The target is an HPt domain-containing protein from Arenivirga flava.

Target sequence: MIAYLPMGTDGLVDTAVLDKLSREIDVSGAQTARFVQRFISLWPTRRDAIRSTVEVRDRQRAIEAALSLKTTAEMLGAMPLYELSQSIEQSVRAGDWDGALRRLGDVEELGPRTNAVLADWAGGRL

Starting antibody Fv, numbered sequentially along each chain: VH: EVKLEESGGGLVQPGGSMKLSCVASGFDSFYFIINWVRQSPEKGLEWVAEIISFSSGEVTYYAESVKGRFTISSDKSKRSVYLQMNNLRAEDTGIYFCSLDKYGLNYWGQGTLVTVSS VL: QAVVTQESALTTSPGETVTLTCRSSTGAVTTYNFANWVQEKPDHLFTGLIGGTSNRNPGVPARFSGSLIGDKAALTITGAQTDDEAIYFCALRINKQWVFGGGTKLTVL

Predicted structure:
Amino acid sequence: MIAYLPMGTDGLVDTAVLDKLSREIDVSGAQTARFVQRFISLWPTRRDAIRSTVEVRDRQRAIEAALSLKTTAEMLGAMPLYELSQSIEQSVRAGDWDGALRRLGDVEELGPRTNAVLADWAGGRL
Amino acid sequence: EVKLEESGGGLVQPGGSMKLSCVASGFDSFYFIINWVRQSPEKGLEWVAEIISFSSGEVTYYAESVKGRFTISSDKSKRSVYLQMNNLRAEDTGIYFCSLDKYGLNYWGQGTLVTVSS
Amino acid sequence: QAVVTQESALTTSPGETVTLTCRSSTGAVTTYNFANWVQEKPDHLFTGLIGGTSNRNPGVPARFSGSLIGDKAALTITGAQTDDEAIYFCALRINKQWVFGGGTKLTVL
Repeated sequence: MIAYLPMGTDGLVDTAVLDKLSREIDVSGAQTARFVQRFISLWPTRRDAIRSTVEVRDRQRAIEAALSLKTTAEMLGAMPLYELSQSIEQSVRAGDWDGALRRLGDVEELGPRTNAVLADWAGGRL
Repeated sequence: EVKLEESGGGLVQPGGSMKLSCVASGFDSFYFIINWVRQSPEKGLEWVAEIISFSSGEVTYYAESVKGRFTISSDKSKRSVYLQMNNLRAEDTGIYFCSLDKYGLNYWGQGTLVTVSS
Repeated sequence: QAVVTQESALTTSPGETVTLTCRSSTGAVTTYNFANWVQEKPDHLFTGLIGGTSNRNPGVPARFSGSLIGDKAALTITGAQTDDEAIYFCALRINKQWVFGGGTKLTVL
């Protein structure tokens, strides 16, 4: 078994992922911080897209909404949110709409806590 | 219905070790956040440690007063969270609670007493 | 280190509205502090009332509400009852840690 190392300075976001992204693509870190702020500002839209599509059992659109959150969460190092989004995607593909709704409740709880960590990271770099 | 039960407390000498358990039920087992909080007459309520447990791993945080001495861990199959306490000091004396985080410190167990005394 | 401050004691009467406050030494309390209100009754019986500033835990009576008022988190009990006599703790998330206040002892005469 590979030992799982603790994420950076907070369990909801591996800030080493953000620091690495900033160093590799962004001289001042400002572009990465703006991307983080956009993720935060789009959170209500993403949350509502997942909820509305899962509630009406629109398989194709629910998968697209979950993948949008999943890929963005992975890019930012938000691994618990990434895993919950992946679980929604998997539940929808399997036709398990009750499971998708349960995971969506967890996503809705975790999102604001994740945003607080991201906002703190970005505030130190703008 | 969410239920939490702590166990493992007792009397221990300074420098000793003790392992606390928290068994949780009534919620989904794939993701949870559990905190250990202790209460003492001298300090009131004091946060001790947090574990965020998810399918591929877990992330932990510790209060500065316990960092390096305490280790929080989980066993997802048993719906259990543990607090391994080493090099115990008199100031670690208190009632230890686990709390399940749904929007913060929402659900609490009954507590287990830890007494560190010669 | 961060200090969270609450009134040490408050007195109210049945039917009255009472507001408990919670202040941070690090600045104004915001929704990113995820203010929590926890009730303690004898013998060390803890019940979470409010989390994330204003989210009432299931089963908590509607007379309990959480909010931000000015720079502080607040717990308002609208129409206090005699069995609301208890100690009320505030907890704030500050620098990735939970920080507890000293608790407010609420007396209901």

All structures and binding effects described here are predicted by computation, and none has been measured in a laboratory.

## Design 1

Q: Do heavy-chain S56T and light-chain T30S and Y32G cost us anything in predicted binding?

A: Yes, a great deal. In the starting design, heavy-chain Ser56 in CDR-H2 hydrogen-bonds to target Glu83, and light-chain Tyr32 in CDR-L1 rests against target Asn115, Ala116 and Ala119. Light-chain Thr30 makes no lasting contact. The variant has no reliable predicted pose. Losing the tyrosine ring or crowding the serine site could be responsible, but this design cannot separate them.

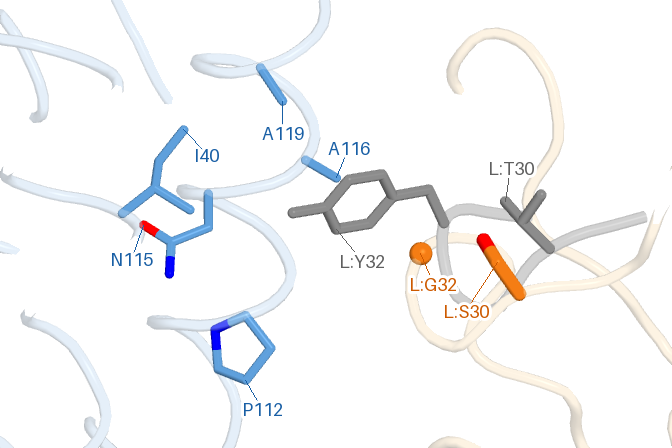
Light-chain Y32G and T30S with target Ile40, Pro112, Asn115, Ala116 and Ala119, showing old side chains in gray, new ones in orange and target residues in blue. The close-ups each come from a single predicted structure, whose polar contacts are dashed; only those that persist from model to model count as bonds in the text.

## Design 2

Q: Would heavy-chain F30L with Y103G be considered an affinity-maturing change?

A: Yes, predicted affinity rises, and the pair becomes part of the running best. The contacts do not explain why. Phe30 in CDR-H1 only grazes target Arg103, and leucine has no steady partner. Tyr103 in CDR-H3 lies against target Glu109 and hydrogen-bonds to it through the backbone, whereas glycine just brushes it. Heavy-chain Asp101 also loses its salt bridge to target Arg113. Glycine may let the loop settle more comfortably, though neither substitution is tested alone.

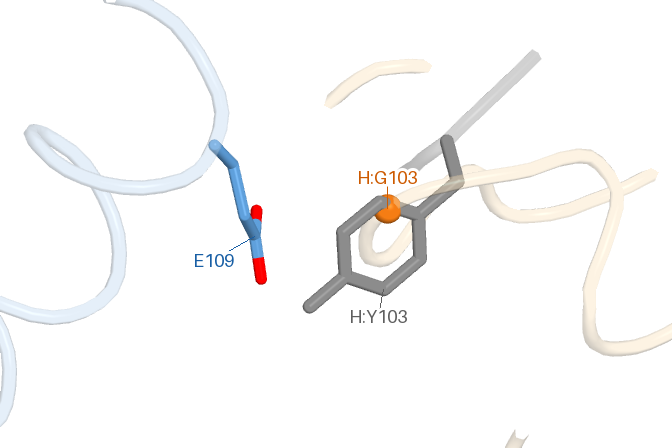
Heavy-chain Y103G beside target Glu109.

## Design 3

Q: Assume heavy-chain F54Y were introduced. Is binding predicted to drop?

A: Yes, it is predicted to drop, so the running best keeps Phe54. Both rings sit against target Pro80 and Glu83 from CDR-H2, leaving no obvious cause in the contacts. The added hydroxyl may give up water without gaining a partner in this pose.

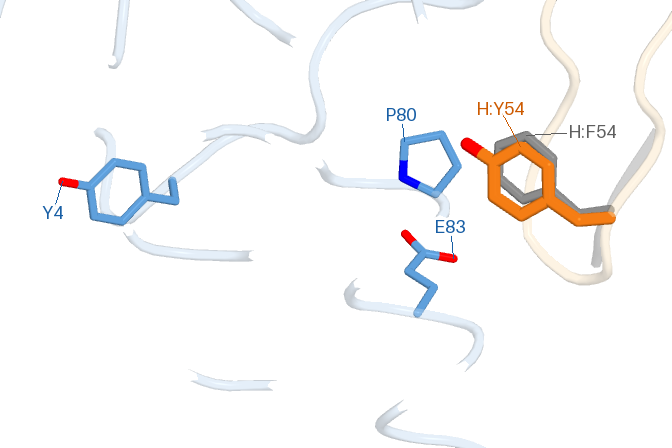
Heavy-chain F54Y with target Tyr4, Pro80 and Glu83.

## Design 4

Q: Would heavy-chain Y31F leave the antibody binding any differently from the running best?

A: Yes, more strongly in the prediction, and the substitution is carried forward. Tyr31 in CDR-H1 packs against target Leu84, Asp106 and Leu110. Phenylalanine keeps these contacts and reaches target Glu109, as does nearby heavy-chain Ile33, while light-chain Tyr32 loses touch with target Asn115. The likely lesson is that this leucine-lined patch prefers a nonpolar side chain to one carrying a hydroxyl.

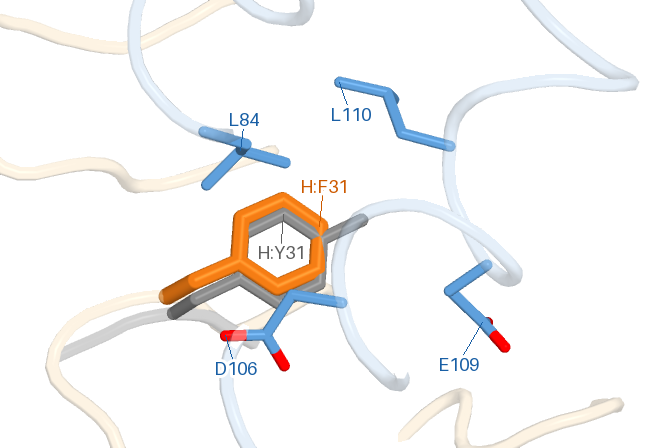
Heavy-chain Y31F with target Leu84, Asp106, Glu109 and Leu110.

## Design 5

Q: Would heavy-chain F31Q and G103N with light-chain R93W make the binder better?

A: Probably not; it looks far worse, with no dependable pose. In the running best, heavy-chain Phe31 covers the leucine patch, the backbone of heavy-chain Gly103 hydrogen-bonds to target Glu109, and light-chain Arg93 in CDR-L3 lies near target Arg113. A polar glutamine seems poorly suited to the patch, but asparagine could also restrict the loop, and tryptophan may be too bulky.

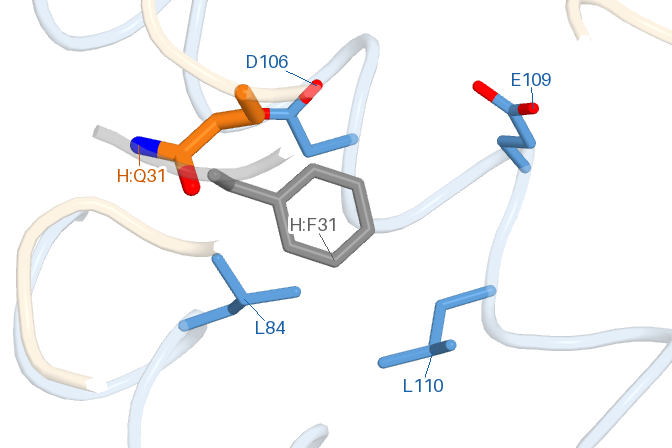
Heavy-chain F31Q with target Leu84, Asp106, Glu109 and Leu110.

## Design 6

Q: If heavy-chain D28G, F31L and F54N were made, would binding suffer?

A: Yes, predicted binding suffers badly, and again no pose can be trusted. In the running best, Asp28 in CDR-H1 forms a salt bridge with target Arg102, Phe31 covers the leucine patch, and Phe54 touches target Met7, Pro80 and Glu83. Removing the charge and both rings together probably strips away too much of the interface, although the share of each is unknown.

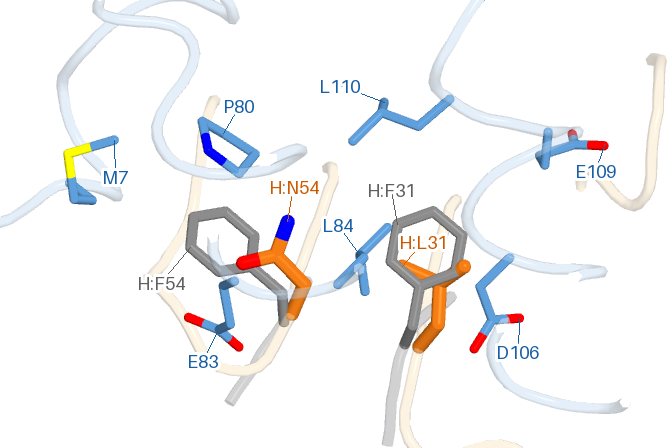
Heavy-chain F31L and F54N, laid onto the earlier design's pose, with target Met7, Pro80, Glu83, Leu84, Asp106, Glu109 and Leu110.

## Design 7

Q: Do heavy-chain E58G and light-chain Y32R and Q97E cost us any binding?

A: Yes, the model predicts a loss. Light-chain Tyr32 rests on target Ala116 and Ala119; arginine keeps Ala119 and forms a salt bridge with target Asp120. Heavy-chain position 58 goes from no steady contact to skimming target Met7 and Gly8, and light-chain position 97 stays uninvolved. The pose shifts, and heavy-chain Ile33 leaves target Glu109. The new salt bridge apparently does not repay the other changes.

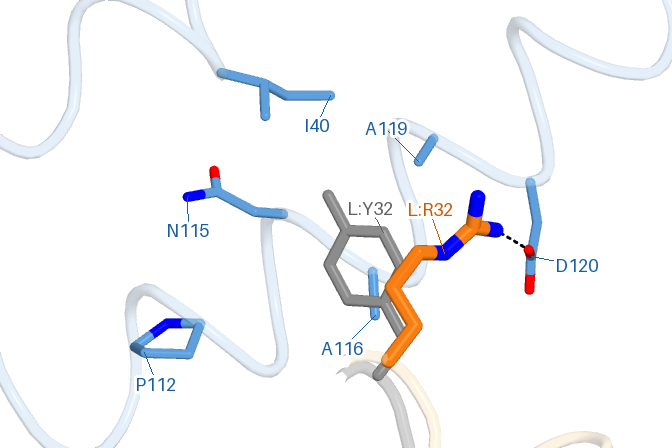
Light-chain Y32R with target Ile40, Pro112, Asn115, Ala116, Ala119 and Asp120.

## Design 8

Q: Would heavy-chain D28Y, I52E and V59S count as affinity maturation?

A: No, they sharply erode predicted affinity. Asp28 had paired with target Arg102, while in CDR-H2 Ile52 had packed against target Leu12 and Leu110, and Val59 against target Gly11. The antibody now adopts a different pose, with Tyr28 on target Gly123, Glu52 on target Pro112 and Ser59 just reaching target Arg47. Putting a charge against leucines is a plausible cause, though the lost salt bridge and valine contact may matter too.

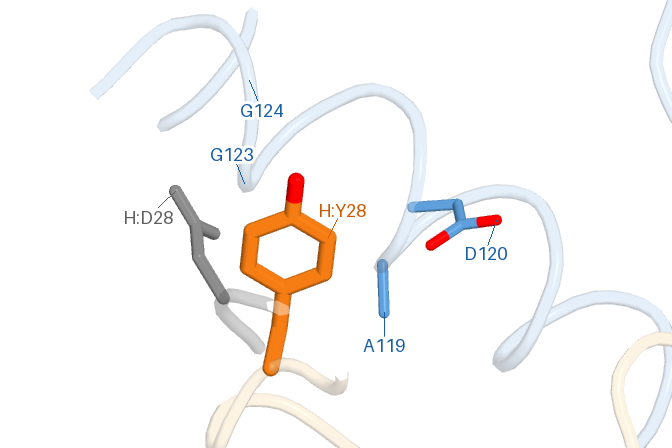
Heavy-chain D28Y, with the old binder laid onto the new pose, near target Ala119, Asp120, Gly123 and Gly124.

## Design 9

Q: Assume heavy-chain F54Y, D101H and K102Y were introduced. Is binding predicted to drop?

A: No, it is predicted to rise, and this becomes the running best. In CDR-H3, Asp101 had sat uncomfortably near the like-charged target Glu109; histidine packs against that glutamate and hydrogen-bonds to it. Lys102 had hardly reached Glu109, whereas tyrosine lies against target Arg102. Tyr54 keeps target Pro80 and Glu83 and trades Met7 for Met79.

The pose shifts. Heavy-chain Phe31 gains target Pro80 but leaves Asp106 and Leu110, and heavy-chain Ile33 takes up Leu110. Heavy-chain Ser29 loses a hydrogen bond to target Asp106, and heavy-chain Glu50 comes near Glu109. Since F54Y alone was unfavorable, the gain probably depends on CDR-H3, where replacing a repulsion with a hydrogen bond makes chemical sense.

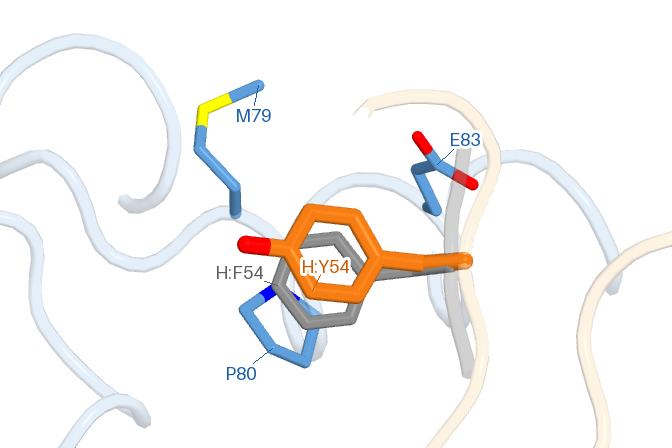
Heavy-chain F54Y, with the old binder laid onto the new pose, beside target Met79, Pro80 and Glu83.

## Design 10

Q: Would heavy-chain S29E leave binding any different from the running best?

A: No, predicted binding is essentially the same, and Ser29 stays. This CDR-H1 serine only brushes target Arg103, while glutamate forms a salt bridge with it. Heavy-chain Tyr102 also reaches that arginine, and heavy-chain Ile52 gains target Leu110. The salt bridge may earn only enough to offset the water its charges give up.

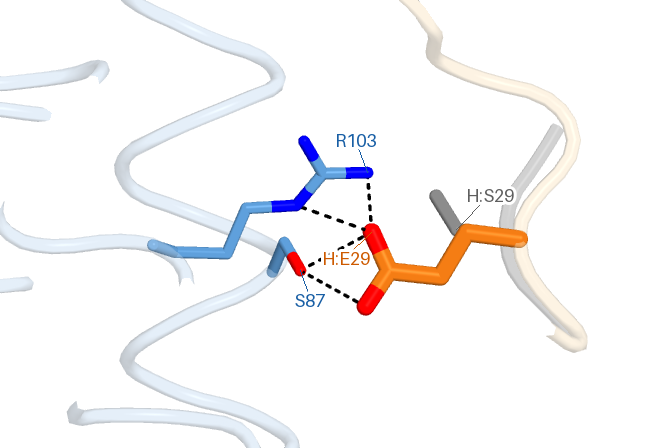
Heavy-chain S29E with target Ser87 and Arg103.

## Design 11

Q: Would heavy-chain Y54F, H101D and Y102R make the binder better?

A: Probably not; the prediction looks worse. Phe54 keeps target Pro80 and Glu83 but loses Met79. Position 102 exchanges packing on target Arg102 for a salt bridge with target Asp106, and Asp101 replaces the hydrogen bond to target Glu109 with repulsion. The pose shifts, returning heavy-chain Ser29 and Phe31 to Asp106 and pulling heavy-chain Ile33 off target Leu110. This is consistent with His101 being valuable, although the arginine could also be at fault.

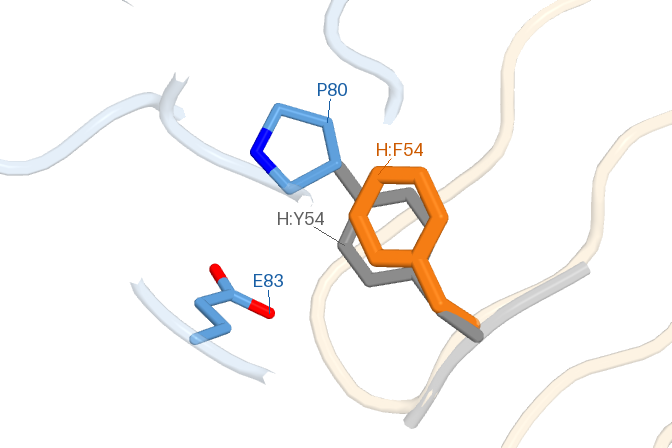
Heavy-chain Y54F, with the old binder laid onto the new pose, beside target Pro80 and Glu83.

## Design 12

Q: If heavy-chain F31Y, I33V and Y102R were made, would binding suffer?

A: Yes, it is expected to suffer. In a shifted pose, position 31 keeps target Leu84 but trades Pro80 for Asp106, and the shorter Val33 no longer reaches target Leu110. The new arginine again leaves target Arg102 to pair with Asp106, which loses its hydrogen bond from the heavy-chain Gly103 backbone. Heavy-chain Ser56 gains hydrogen bonds to target Glu83. These polar gains seem not to make up for the poorer nonpolar packing.

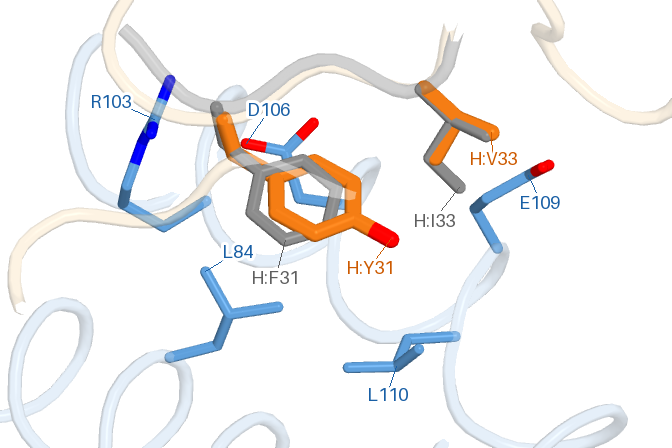
Heavy-chain F31Y and I33V, with the old binder laid onto the new pose, near target Leu84, Arg103, Asp106, Glu109 and Leu110.

## Design 13

Q: Do heavy-chain V59M and Y102H and light-chain F34Y cost us any binding?

A: Yes, the predicted loss is large, and the contacts offer little explanation. Heavy-chain Met59 keeps valine's contacts with target Gly11 and Leu12 and adds Pro80. Heavy-chain His102 stays on target Arg102 and hydrogen-bonds to its backbone. In CDR-L1, light-chain Tyr34 keeps target Pro112 and Arg113 and bonds to the Arg113 backbone, but loses the phenylalanine's contact with Glu109. Heavy-chain Tyr54 also leaves target Met79. Extra hydrogen bonds evidently do not guarantee a better fit.

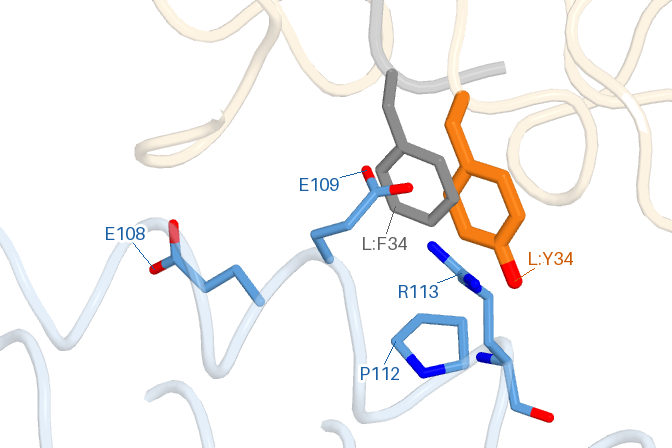
Light-chain F34Y with target Glu108, Glu109, Pro112 and Arg113.

## Design 14

Q: Would heavy-chain F31P, Y54F and Y102S be considered affinity-maturing?

A: No, predicted affinity stays flat, and the running best stands. Pro31 keeps target Leu84, swaps Pro80 for Glu83 and makes a backbone hydrogen bond to target Arg103. Phe54 touches the same residues as tyrosine, while Ser102 only skims target Arg102 and Asp106. Heavy-chain His101 adds a hydrogen bond to Asp106, and heavy-chain Ile52 reaches target Leu110. These gains may offset the lost rings, suggesting that position 31 need not be aromatic.

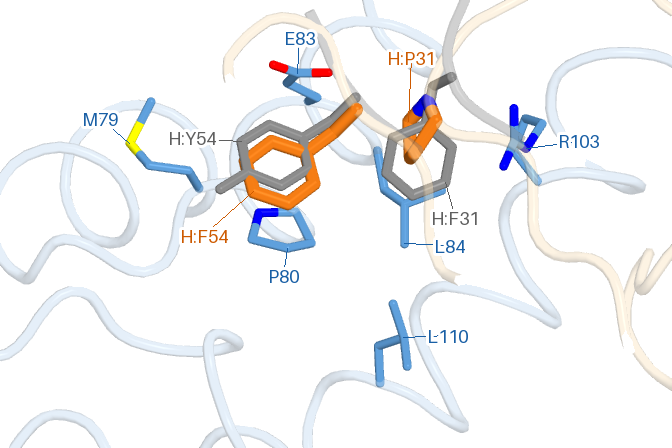
Heavy-chain F31P and Y54F with target Met79, Pro80, Glu83, Leu84, Arg103 and Leu110.

## Design 15

Q: Assume light-chain R93K were introduced. Is binding predicted to drop?

A: Yes, a drop is predicted, so arginine stays. Either side chain puts a positive charge near target Arg113, but with lysine, light-chain Trp98 loses contact with target Glu109 and heavy-chain Ile33 with target Leu110. The arginine may help hold neighboring side chains in place despite its awkward charge.

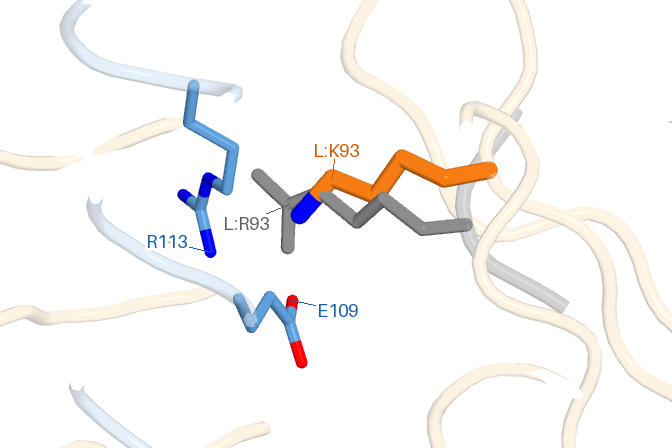
Light-chain R93K with target Glu109 and Arg113.

## Design 16

Q: Would heavy-chain Y102N leave binding any different from the running best?

A: No, the prediction is about the same, and tyrosine is retained. Asparagine packs against target Arg102 as tyrosine does, so the ring appears dispensable here.

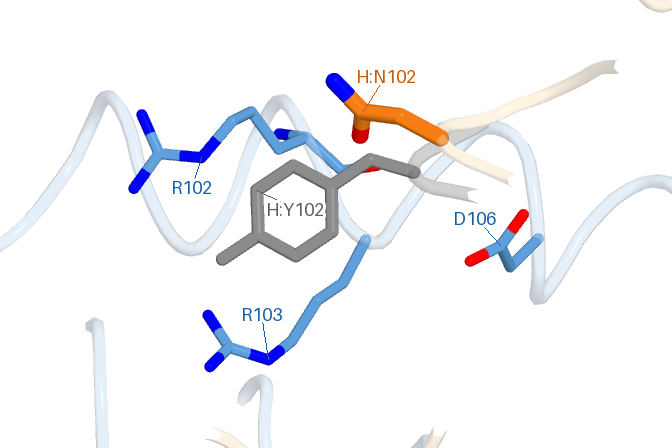
Heavy-chain Y102N with target Arg102, Arg103 and Asp106.

## The overall best

Design 9 is the overall best, carrying heavy-chain F30L, Y31F, F54Y, D101H, K102Y and Y103G with the light chain unchanged. It is predicted to bind far better than the starting design, through a confidently modelled interface.

Final sequence: VH: EVKLEESGGGLVQPGGSMKLSCVASGFDSLFFIINWVRQSPEKGLEWVAEIISYSSGEVTYYAESVKGRFTISSDKSKRSVYLQMNNLRAEDTGIYFCSLHYGGLNYWGQGTLVTVSS VL: QAVVTQESALTTSPGETVTLTCRSSTGAVTTYNFANWVQEKPDHLFTGLIGGTSNRNPGVPARFSGSLIGDKAALTITGAQTDDEAIYFCALRINKQWVFGGGTKLTVL

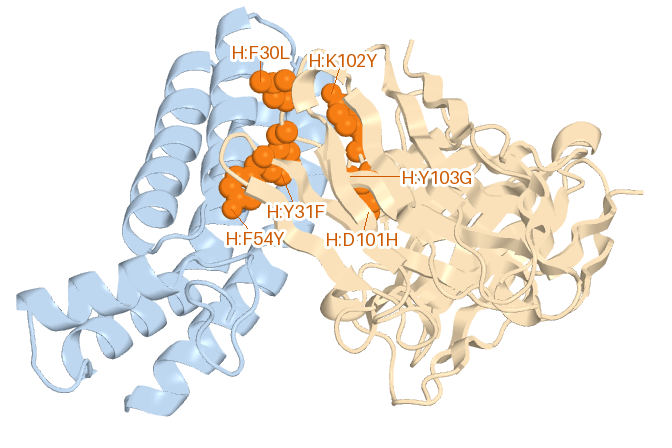
The final complex, with the target in pale blue, the binder in pale orange and side chains that differ from the start as orange spheres.

## What this target wants

The predictions favor nonpolar cover for target Pro80, Leu84 and Leu110, supplied by heavy-chain Phe31 and Ile33. Phenylalanine beats tyrosine at position 31, and proline is tolerated in one combination. Heavy-chain position 54 appears to suit an aromatic ring against target Met79, Pro80 and Glu83, with the choice of ring depending on context.

Near the acidic target residues Asp106 and Glu109, the favored CDR-H3 has a hydrogen-bonding histidine at 101, an uncharged residue such as tyrosine or asparagine at 102, and glycine at 103, though the histidine and glycine are never tested alone. Light-chain Phe34 and Trp98 also pack against Glu109, and arginine is preferred to lysine at light-chain position 93. Polar anchors complete the modelled interface: heavy-chain Ser55 with target Glu83, heavy-chain Glu50 with target Arg113, and heavy-chain Tyr61 and light-chain Lys96 with target Asp10.

The predictions argue against returning an acid to heavy-chain position 101, placing polar side chains against the target's leucines, or removing several packing residues at once. They also give no reason to chase extra salt bridges, since those added at heavy-chain positions 29 and 102 and light-chain position 32 all come in designs with level or weaker predicted binding.